An aspartate on a β-strand sits amid this binding site, with a tyrosine-bearing loop to one side and a patch of hydrophobic side chains to the other. The target is UPF0212 protein FQU85_11945 from Halobacteria, possibly just one domain of it, and the binder is a nanobody.

Target: MDRRVVLEAAVPVYDVDTADEAVRIAIAKTGDSLNPDLNYVDIGPATRECPNCGEPENAAFVAADEGLVALELELTVYNVERDEHAARIARSELGRHLADVPLAVLDVADA

Starting nanobody: QVQLVESGGGLVQPGRSLRLSCAASGYPIEFLSAAWYRQAPGKQRELVASIGRGGEADYADSVKGRFTISRDNGKNTVYLQMNSLKPEDTAVYYCNVGRERYWGQGTQVTVSS

In silico complex, binder last:
């Protein structure tokens, strides 16, 4: 059975002044780290909403020329029996390419 | 906020060509997969073509050899080139980006004499 796995990556960036700059750098850095081996992994913004207004929240925090950017990574894991197997495989594959980037599994669903 | 706007639909005679465009804003789509779906009246929405972040394309059997999906990341745009159009290609065509995360509102394609 094939499973879709969504993970959050907390990507640190340096020498940035604004959240927009931090996001652009984090996306590019993540893409470079995953290419070419994991070029099938979608790299998207965090899907968070403000609880008061429903608008997307800023996925980046910037202080003292450093930033931390939340990105959502999505991939399909093939031929797995259980959700925890899919999550473990996805975390392991992404972790090999994203050194020192914390990863948390957000969702596992049928593909 | 990611927004997708389709264009290029219209009324066209059988055998002719159309090129659909999907202009994205609010996020660089080069980091996401993209696809085109279509829905004819009274039918379920079906996948027409998809293109991965790495550029690999896949097609429904009914359109292979006639349709080509592509993207221009510099213009943040996804395309569907539709050649040799047939009446059965008549549908609303929807742009999709990010594995079903983001959808356009659709553009009508009508193939008729």
């Amino acid at each position: 059975m094939d499973r879709r796995v969504v993970l959050e990556a907390a990507v640190p960036v340096y020498d940035v002044d604004t959240a927009d700059e931090a996001v652009r750098i984090a996306i590019a850095k993540t893409g470079d780290s995953l290419n070419p081996d994991l070029n099938y992994v979608d790299i998207g913004p965090a899907t968070r909403e403000c609880p008061n207004c429903g608008e997307p929240e800023n996925a980046a925090f910037v202080a003292a020329d450093e930033g931390l950017v939340a990105l959502e990574l999505e991939l399909t894991v093939y031929n797995v029996e259980r959700d925890e197997h899919a999550a473990r495989i996805a975390r392991s594959e992404l972790g090999r390419h994203l050194a020192d980037v914390p990863l948390a599994v957000l969702d596992v669903a049928d593909a | 906020q990611v927004q997708l706007v389709e264009s290029g639909g219209g009324l066209v005679q059988p055998g002719r060509s159309l090129r659909l465009s999907c202009a994205a804003s609010g996020y660089p789509i080069e980091f996401l997969s993209a696809a085109w779906y279509r829905q004819a009246p009274g039918k379920q929405r079906e996948l027409v073509a998809s293109i991965g972040r790495g550029g690999e394309a896949d097609y429904a059997d009914s359109v292979k050899g006639r349709f080509t999906i592509s993207r221009d990341n510099g213009k943040n745009t996804v395309y569907l080139q539709m050649n040799s159009l047939k009446p059965e290609d008549t549908a609303v065509y929807y742009c999709n980006v990010g594995r079903e995360r983001y959808w356009g509102q659709g553009t009508q394609v009508t193939v008729s004499s």

Structures and outcomes are all computed, by comparing predicted complexes, and none is measured. Numbering is sequential along each chain rather than by an antibody scheme. Each trial alters the incumbent, the best design so far, and the incumbent stays unless a variant beats it.

## Trial 1

In simulations, the Y27W, S33T, E100L variant binds about as favorably as the starting design. In CDR1, W27 keeps the tyrosine's packing on target I27, I43, G44 and P45 and reaches V23 and L71, but drops a hydrogen bond to the G44 backbone. T33 bonds to target D42 as serine does. L100 in CDR3 gives up a faint contact with target R4.

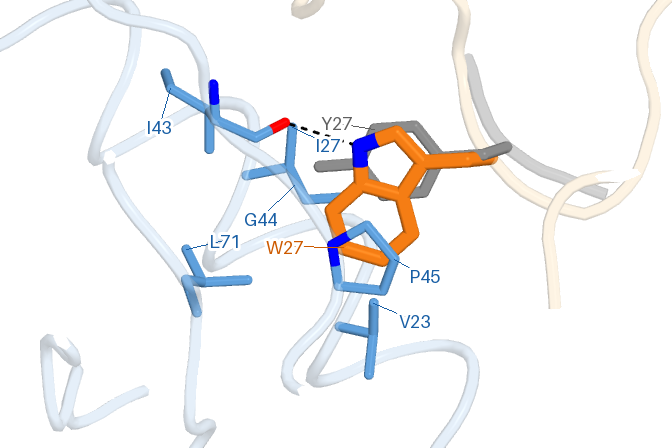
Y27W, with the old side chain gray, the new one orange, and target V23, I27, I43, G44, P45 and L71 blue. Throughout, dashed lines are the polar contacts of just the one model drawn; the description keeps to bonds found in a majority of the models.

## Trial 2

With S33D, R53Y and E100D, predicted affinity falls sharply, and no reliable pose emerges. D33 would plausibly repel target D42, while Y53 in CDR2 could hardly reproduce arginine's hydrogen bonds to target N35, L38 and V41. Neither is separated from the shortening at position 100.

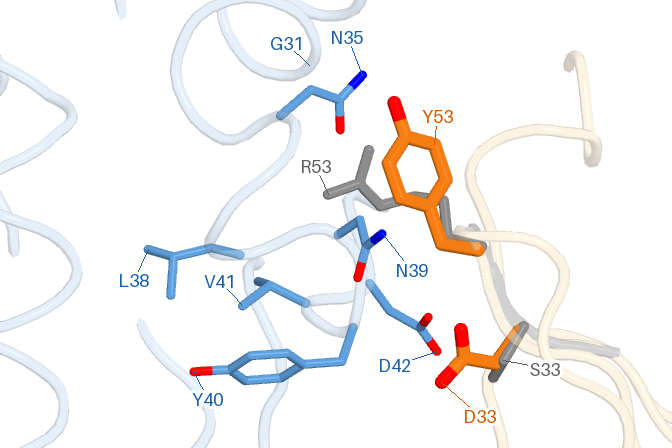
R53Y and S33D laid onto the earlier pose, with target N35 and L38 through D42.

## Trial 3

F31Y, G54N and R99P versus the incumbent: a large predicted advantage to the incumbent. Y31 in CDR1 loses packing on target A28 and I43, and N54 in CDR2 loses glycine's backbone bond to target N39. P99 in CDR3 forfeits the salt bridge to target D42 and a bond to the Y40 backbone. Any of these could contribute.

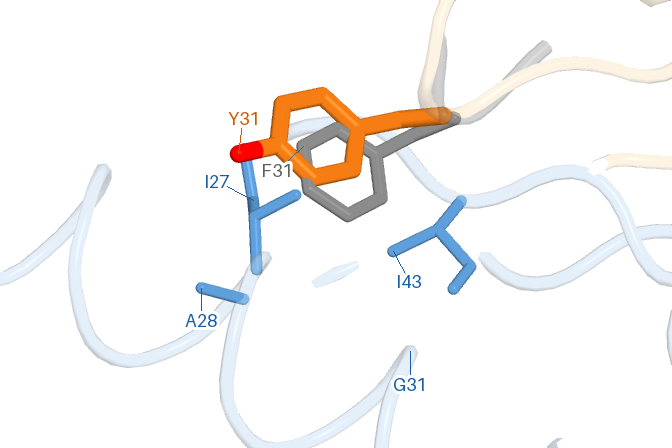
F31Y beside target I27, A28, G31 and I43.

## Trial 4

Modelled with the target, the Y27W, S33T, G55D variant binds more favorably and becomes the incumbent. W27 again extends to target V23 and L71, T33 holds D42, and binder P28 gains packing on target I27. D55 in CDR2 makes no lasting contact. This variant differs from trial 1 only in having D55 and keeping E100, and the contacts do not clearly explain its edge.

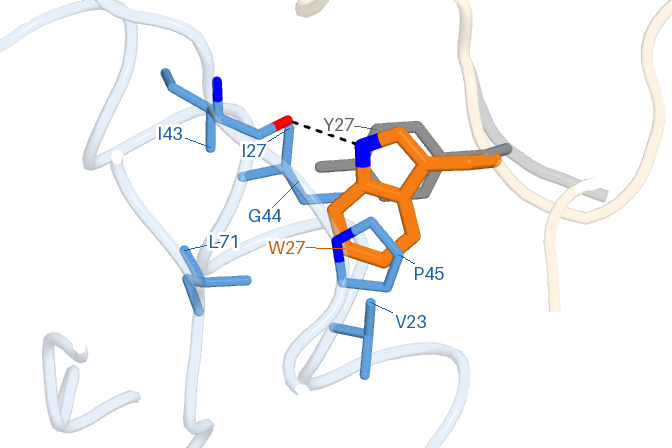
Y27W among target V23, I27, I43, G44, P45 and L71.

## Trial 5

With W27Y, F31Y and R99Q, predicted affinity goes down. Y27 retains packing only on target I27 and P45, and Y31 trades I43 for A28. Q99 replaces the salt bridge to target D42 with neutral hydrogen bonds and also bonds to T76. These additions apparently do not offset the combined losses.

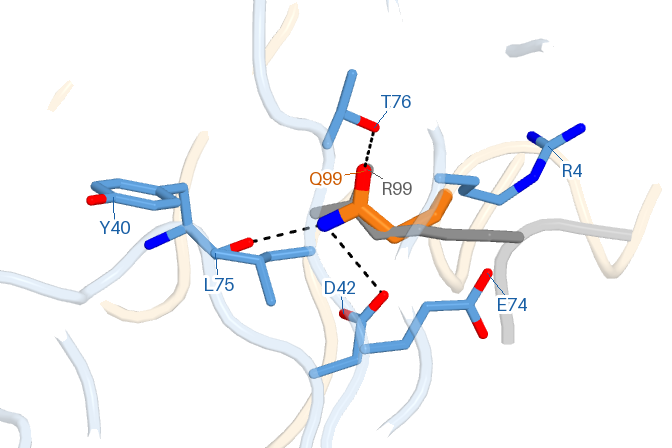
R99Q near target Y40, D42, E74 and T76.

## Trial 6

G54T versus the incumbent: the predicted advantage lies with the incumbent. Threonine packs on target N39 but loses the backbone bond to it, and neighboring R53 loses its bonds to target N35 and L38. Asparagine lost the same backbone bond in trial 3, suggesting that glycine lets the loops approach closely.

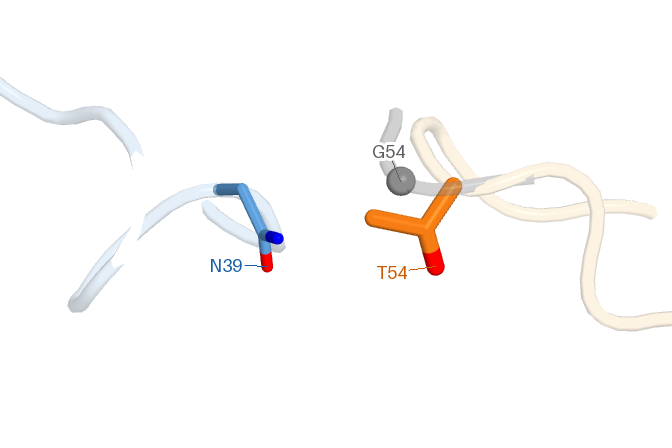
G54T beside target N39.

## Trial 7

In simulations, the W27F, R99Y, Y102S variant binds far less favorably and finds no dependable pose. F27 lacks tryptophan's reach and ring NH, Y99 cannot form a salt bridge with target D42, and S102 removes a CDR3 ring that grazes target P45. Their effects cannot be separated.

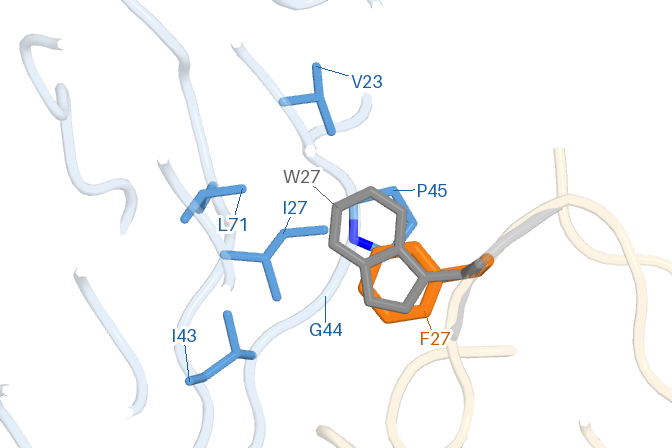
W27F laid onto the earlier pose, with target V23, I27, I43, P45 and L71.

## Trial 8

With L32N alone, predicted affinity drops steeply and the pose becomes uncertain. L32 packs on target D42, between binder residues 31 and 33, which both hydrogen-bond to that strand. Its nonpolar bulk may brace CDR1 in a way that polar asparagine cannot.

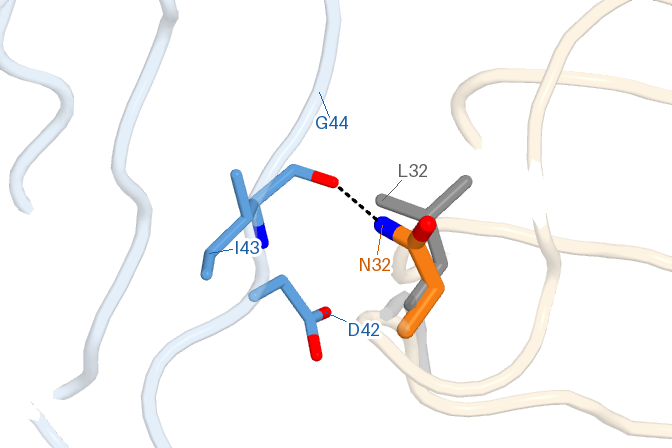
L32N near target D42, I43 and G44.

## Trial 9

Y102L versus the incumbent: a wide predicted margin for the incumbent, with no credible pose for the variant. Y102 only brushes target P45, so contacts do not explain the size of the effect. Tyrosine may help shape CDR3.

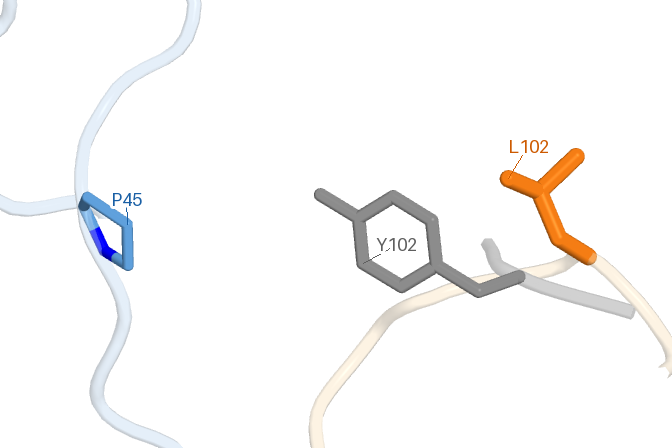
Y102L near target P45.

## Trial 10

In the modelled complex, the W27Y variant binds less favorably than the incumbent. Tyrosine still covers target I27, I43, G44 and P45 and bonds to the I43 backbone, but misses V23 and L71. This isolated reversal suggests that the larger indole earns its place by covering more hydrophobic surface.

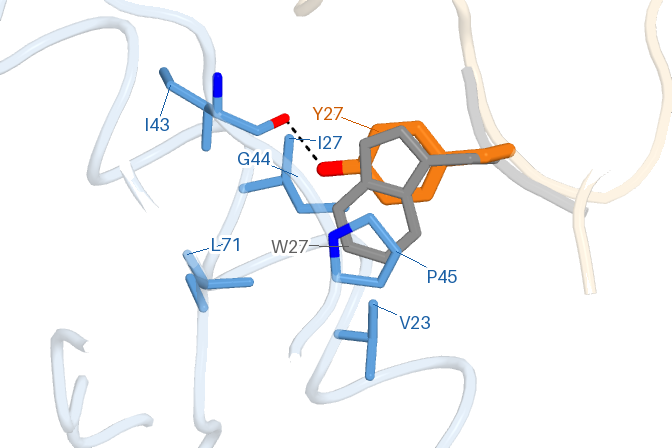
W27Y among target V23, I27, I43, G44, P45 and L71.

## Trial 11

With W27L, R53T and G98S, predicted affinity falls a long way, leaving no trustworthy pose. L27 offers less surface to the hydrophobic patch, and T53 is probably too short for arginine's bonds along the target's N35 to V41 loop. S98 adds a side chain where CDR3 skims target D42 and E74. No single cause is isolated.

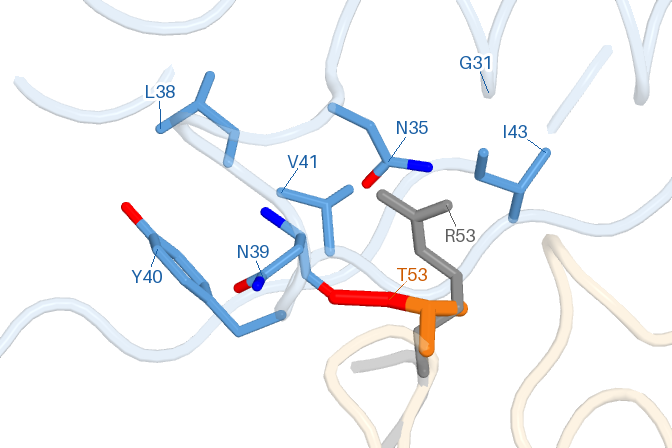
R53T beside target N35, L38, N39, V41 and I43.

## Trial 12

W27M versus the incumbent: the prediction strongly favors the incumbent, and the variant has no settled pose. Methionine is hydrophobic but flexible, with no side-chain donor for the target's I43 backbone. Since tyrosine costs less, a broad ring bearing a hydrogen-bond donor seems to matter.

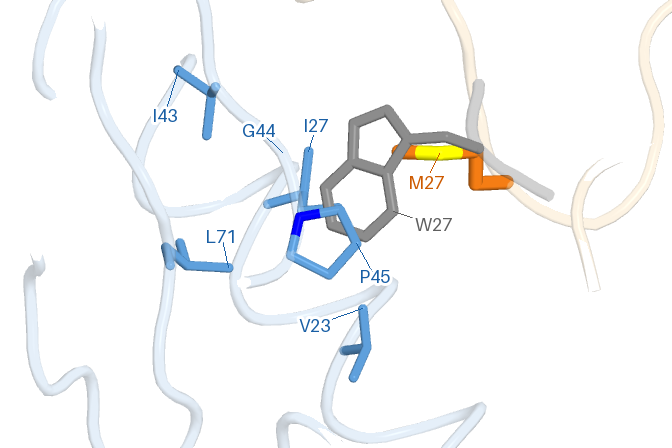
W27M among target V23, I27, I43, P45 and L71.

## Trial 13

In simulations, the E56S, G98E, R101N variant binds much less favorably, without a convincing pose. N101 cannot keep arginine's salt bridge to target E72, and E98 would bring negative charge near target D42 and E74. Both plausibly suit this acidic surface poorly. E56 in CDR2 has no steady contact to lose.

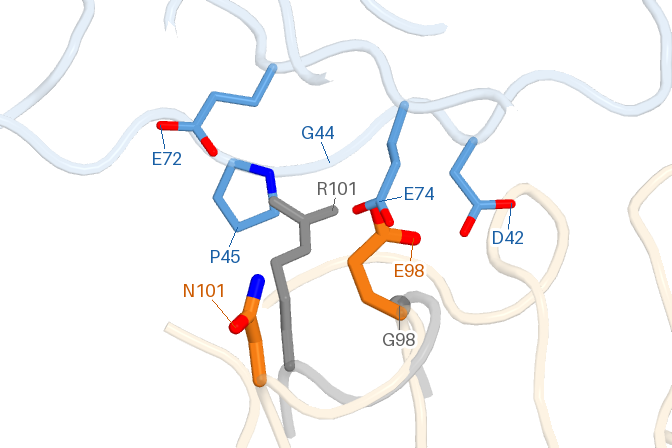
R101N and G98E laid onto the earlier pose, with target D42, E72 and E74.

## Trial 14

With F31P, G98N and Y102F, predicted affinity goes far down and no pose is well supported. P31 removes both the ring that packs on target I27 and I43 and the backbone NH, likely disrupting the backbone bond to I43. N98 may crowd target D42 and E74, and F102 lacks tyrosine's hydroxyl. Their shares are unknown.

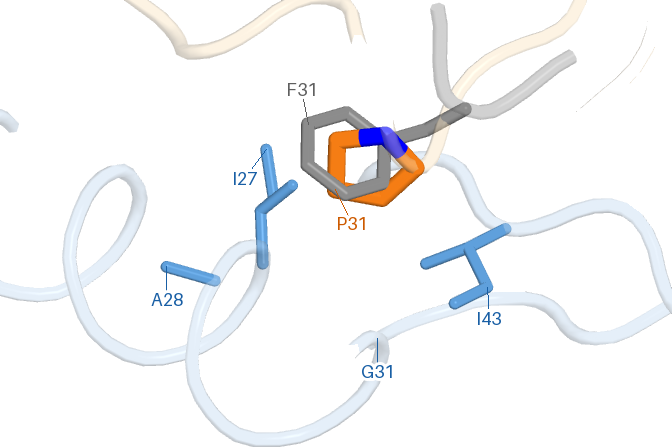
F31P beside target I27, A28, G31 and I43.

## Trial 15

G52I versus the incumbent: the predicted advantage goes to the variant, which becomes the incumbent. Glycine at this CDR2 position makes no stable contact, whereas isoleucine packs on target Y40. Covering that aromatic side chain appears to outweigh the loss of R53's bond to the target's N39 backbone.

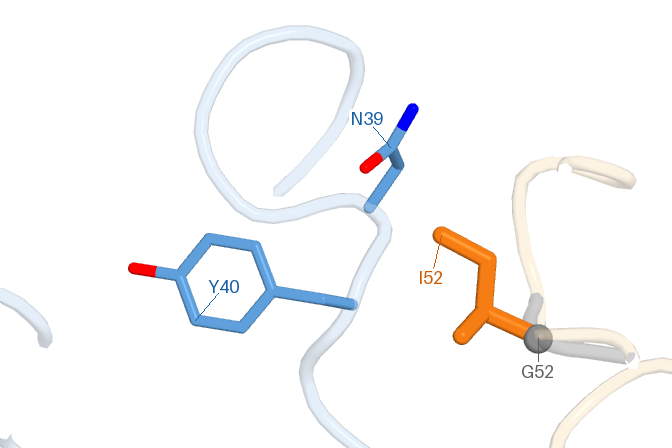
G52I beside target N39 and Y40.

## Trial 16

In simulations, the R53K variant binds far less favorably than the incumbent. Lysine keeps the charge, the packing on target N39 and the bond to V41, but loses N35, L38 and I43. Binder G54 also loses its backbone bond to N39. Arginine's flat guanidinium, able to donate in several directions, probably matters more than charge alone.

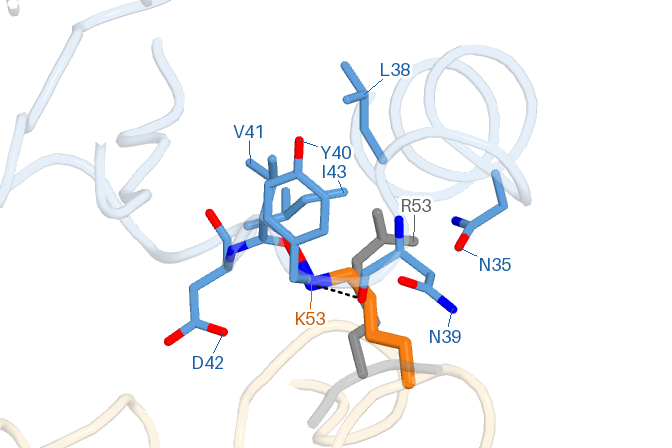
R53K near target N35, L38, N39, V41 and I43.

## Trial 17

With F31Y alone, predicted affinity declines sharply. Y31 keeps phenylalanine's contacts and adds target A28, but W27 loses its bond to target I43 and its packing on I43 and L71. The added hydroxyl may shift CDR1 and unseat residue 27, which also loses contacts in both earlier Y31 variants.

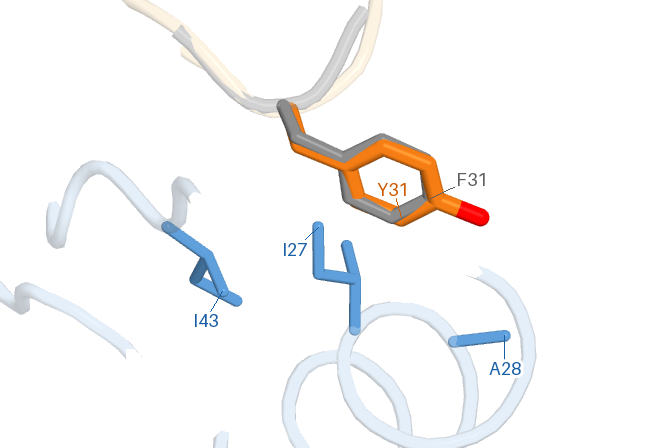
F31Y beside target I27, A28 and I43.

## What the target wants

The best design carries Y27W, S33T, G52I and G55D. It is predicted to bind far better than the start, with a confidently modelled interface.

Final nanobody: QVQLVESGGGLVQPGRSLRLSCAASGWPIEFLTAAWYRQAPGKQRELVASIIRGDEADYADSVKGRFTISRDNGKNTVYLQMNSLKPEDTAVYYCNVGRERYWGQGTQVTVSS

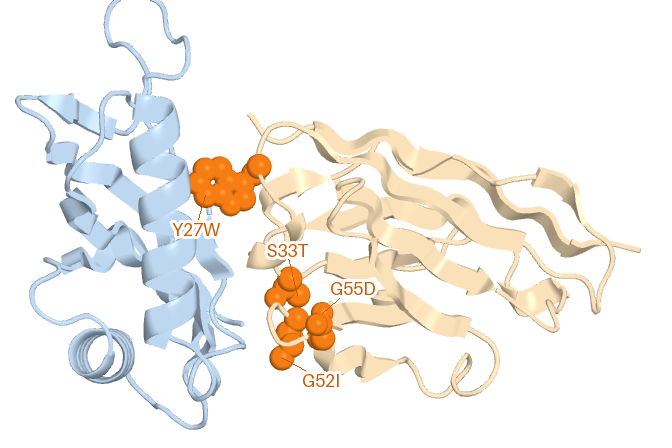
The final complex, with the target pale blue, the binder pale orange and the substituted side chains as orange spheres.

In CDR1, the predictions favor tryptophan at 27, spanning target V23, I27 and L71 and bonding to the I43 backbone. Beside it they favor phenylalanine at 31 and leucine at 32. At 33, serine and threonine both supply a small hydroxyl side chain for target D42.

In CDR2, they favor isoleucine at 52 against target Y40, arginine at 53 for the loop's hydrogen-bond acceptors, and glycine at 54 against N39. D55 comes along without a demonstrated role.

In CDR3, they favor keeping tyrosine at 102. Arginines at 99 and 101 pair with target D42 and E72, and glycine at 98 leaves room near D42 and E74, though these three positions are never varied alone.

The predictions disfavor smaller side chains at 27, a polar one at 32, added bulk at 54 and, more tentatively, acidic residues facing the target's carboxylates. Even the conservative-looking F31Y and R53K carry large predicted costs.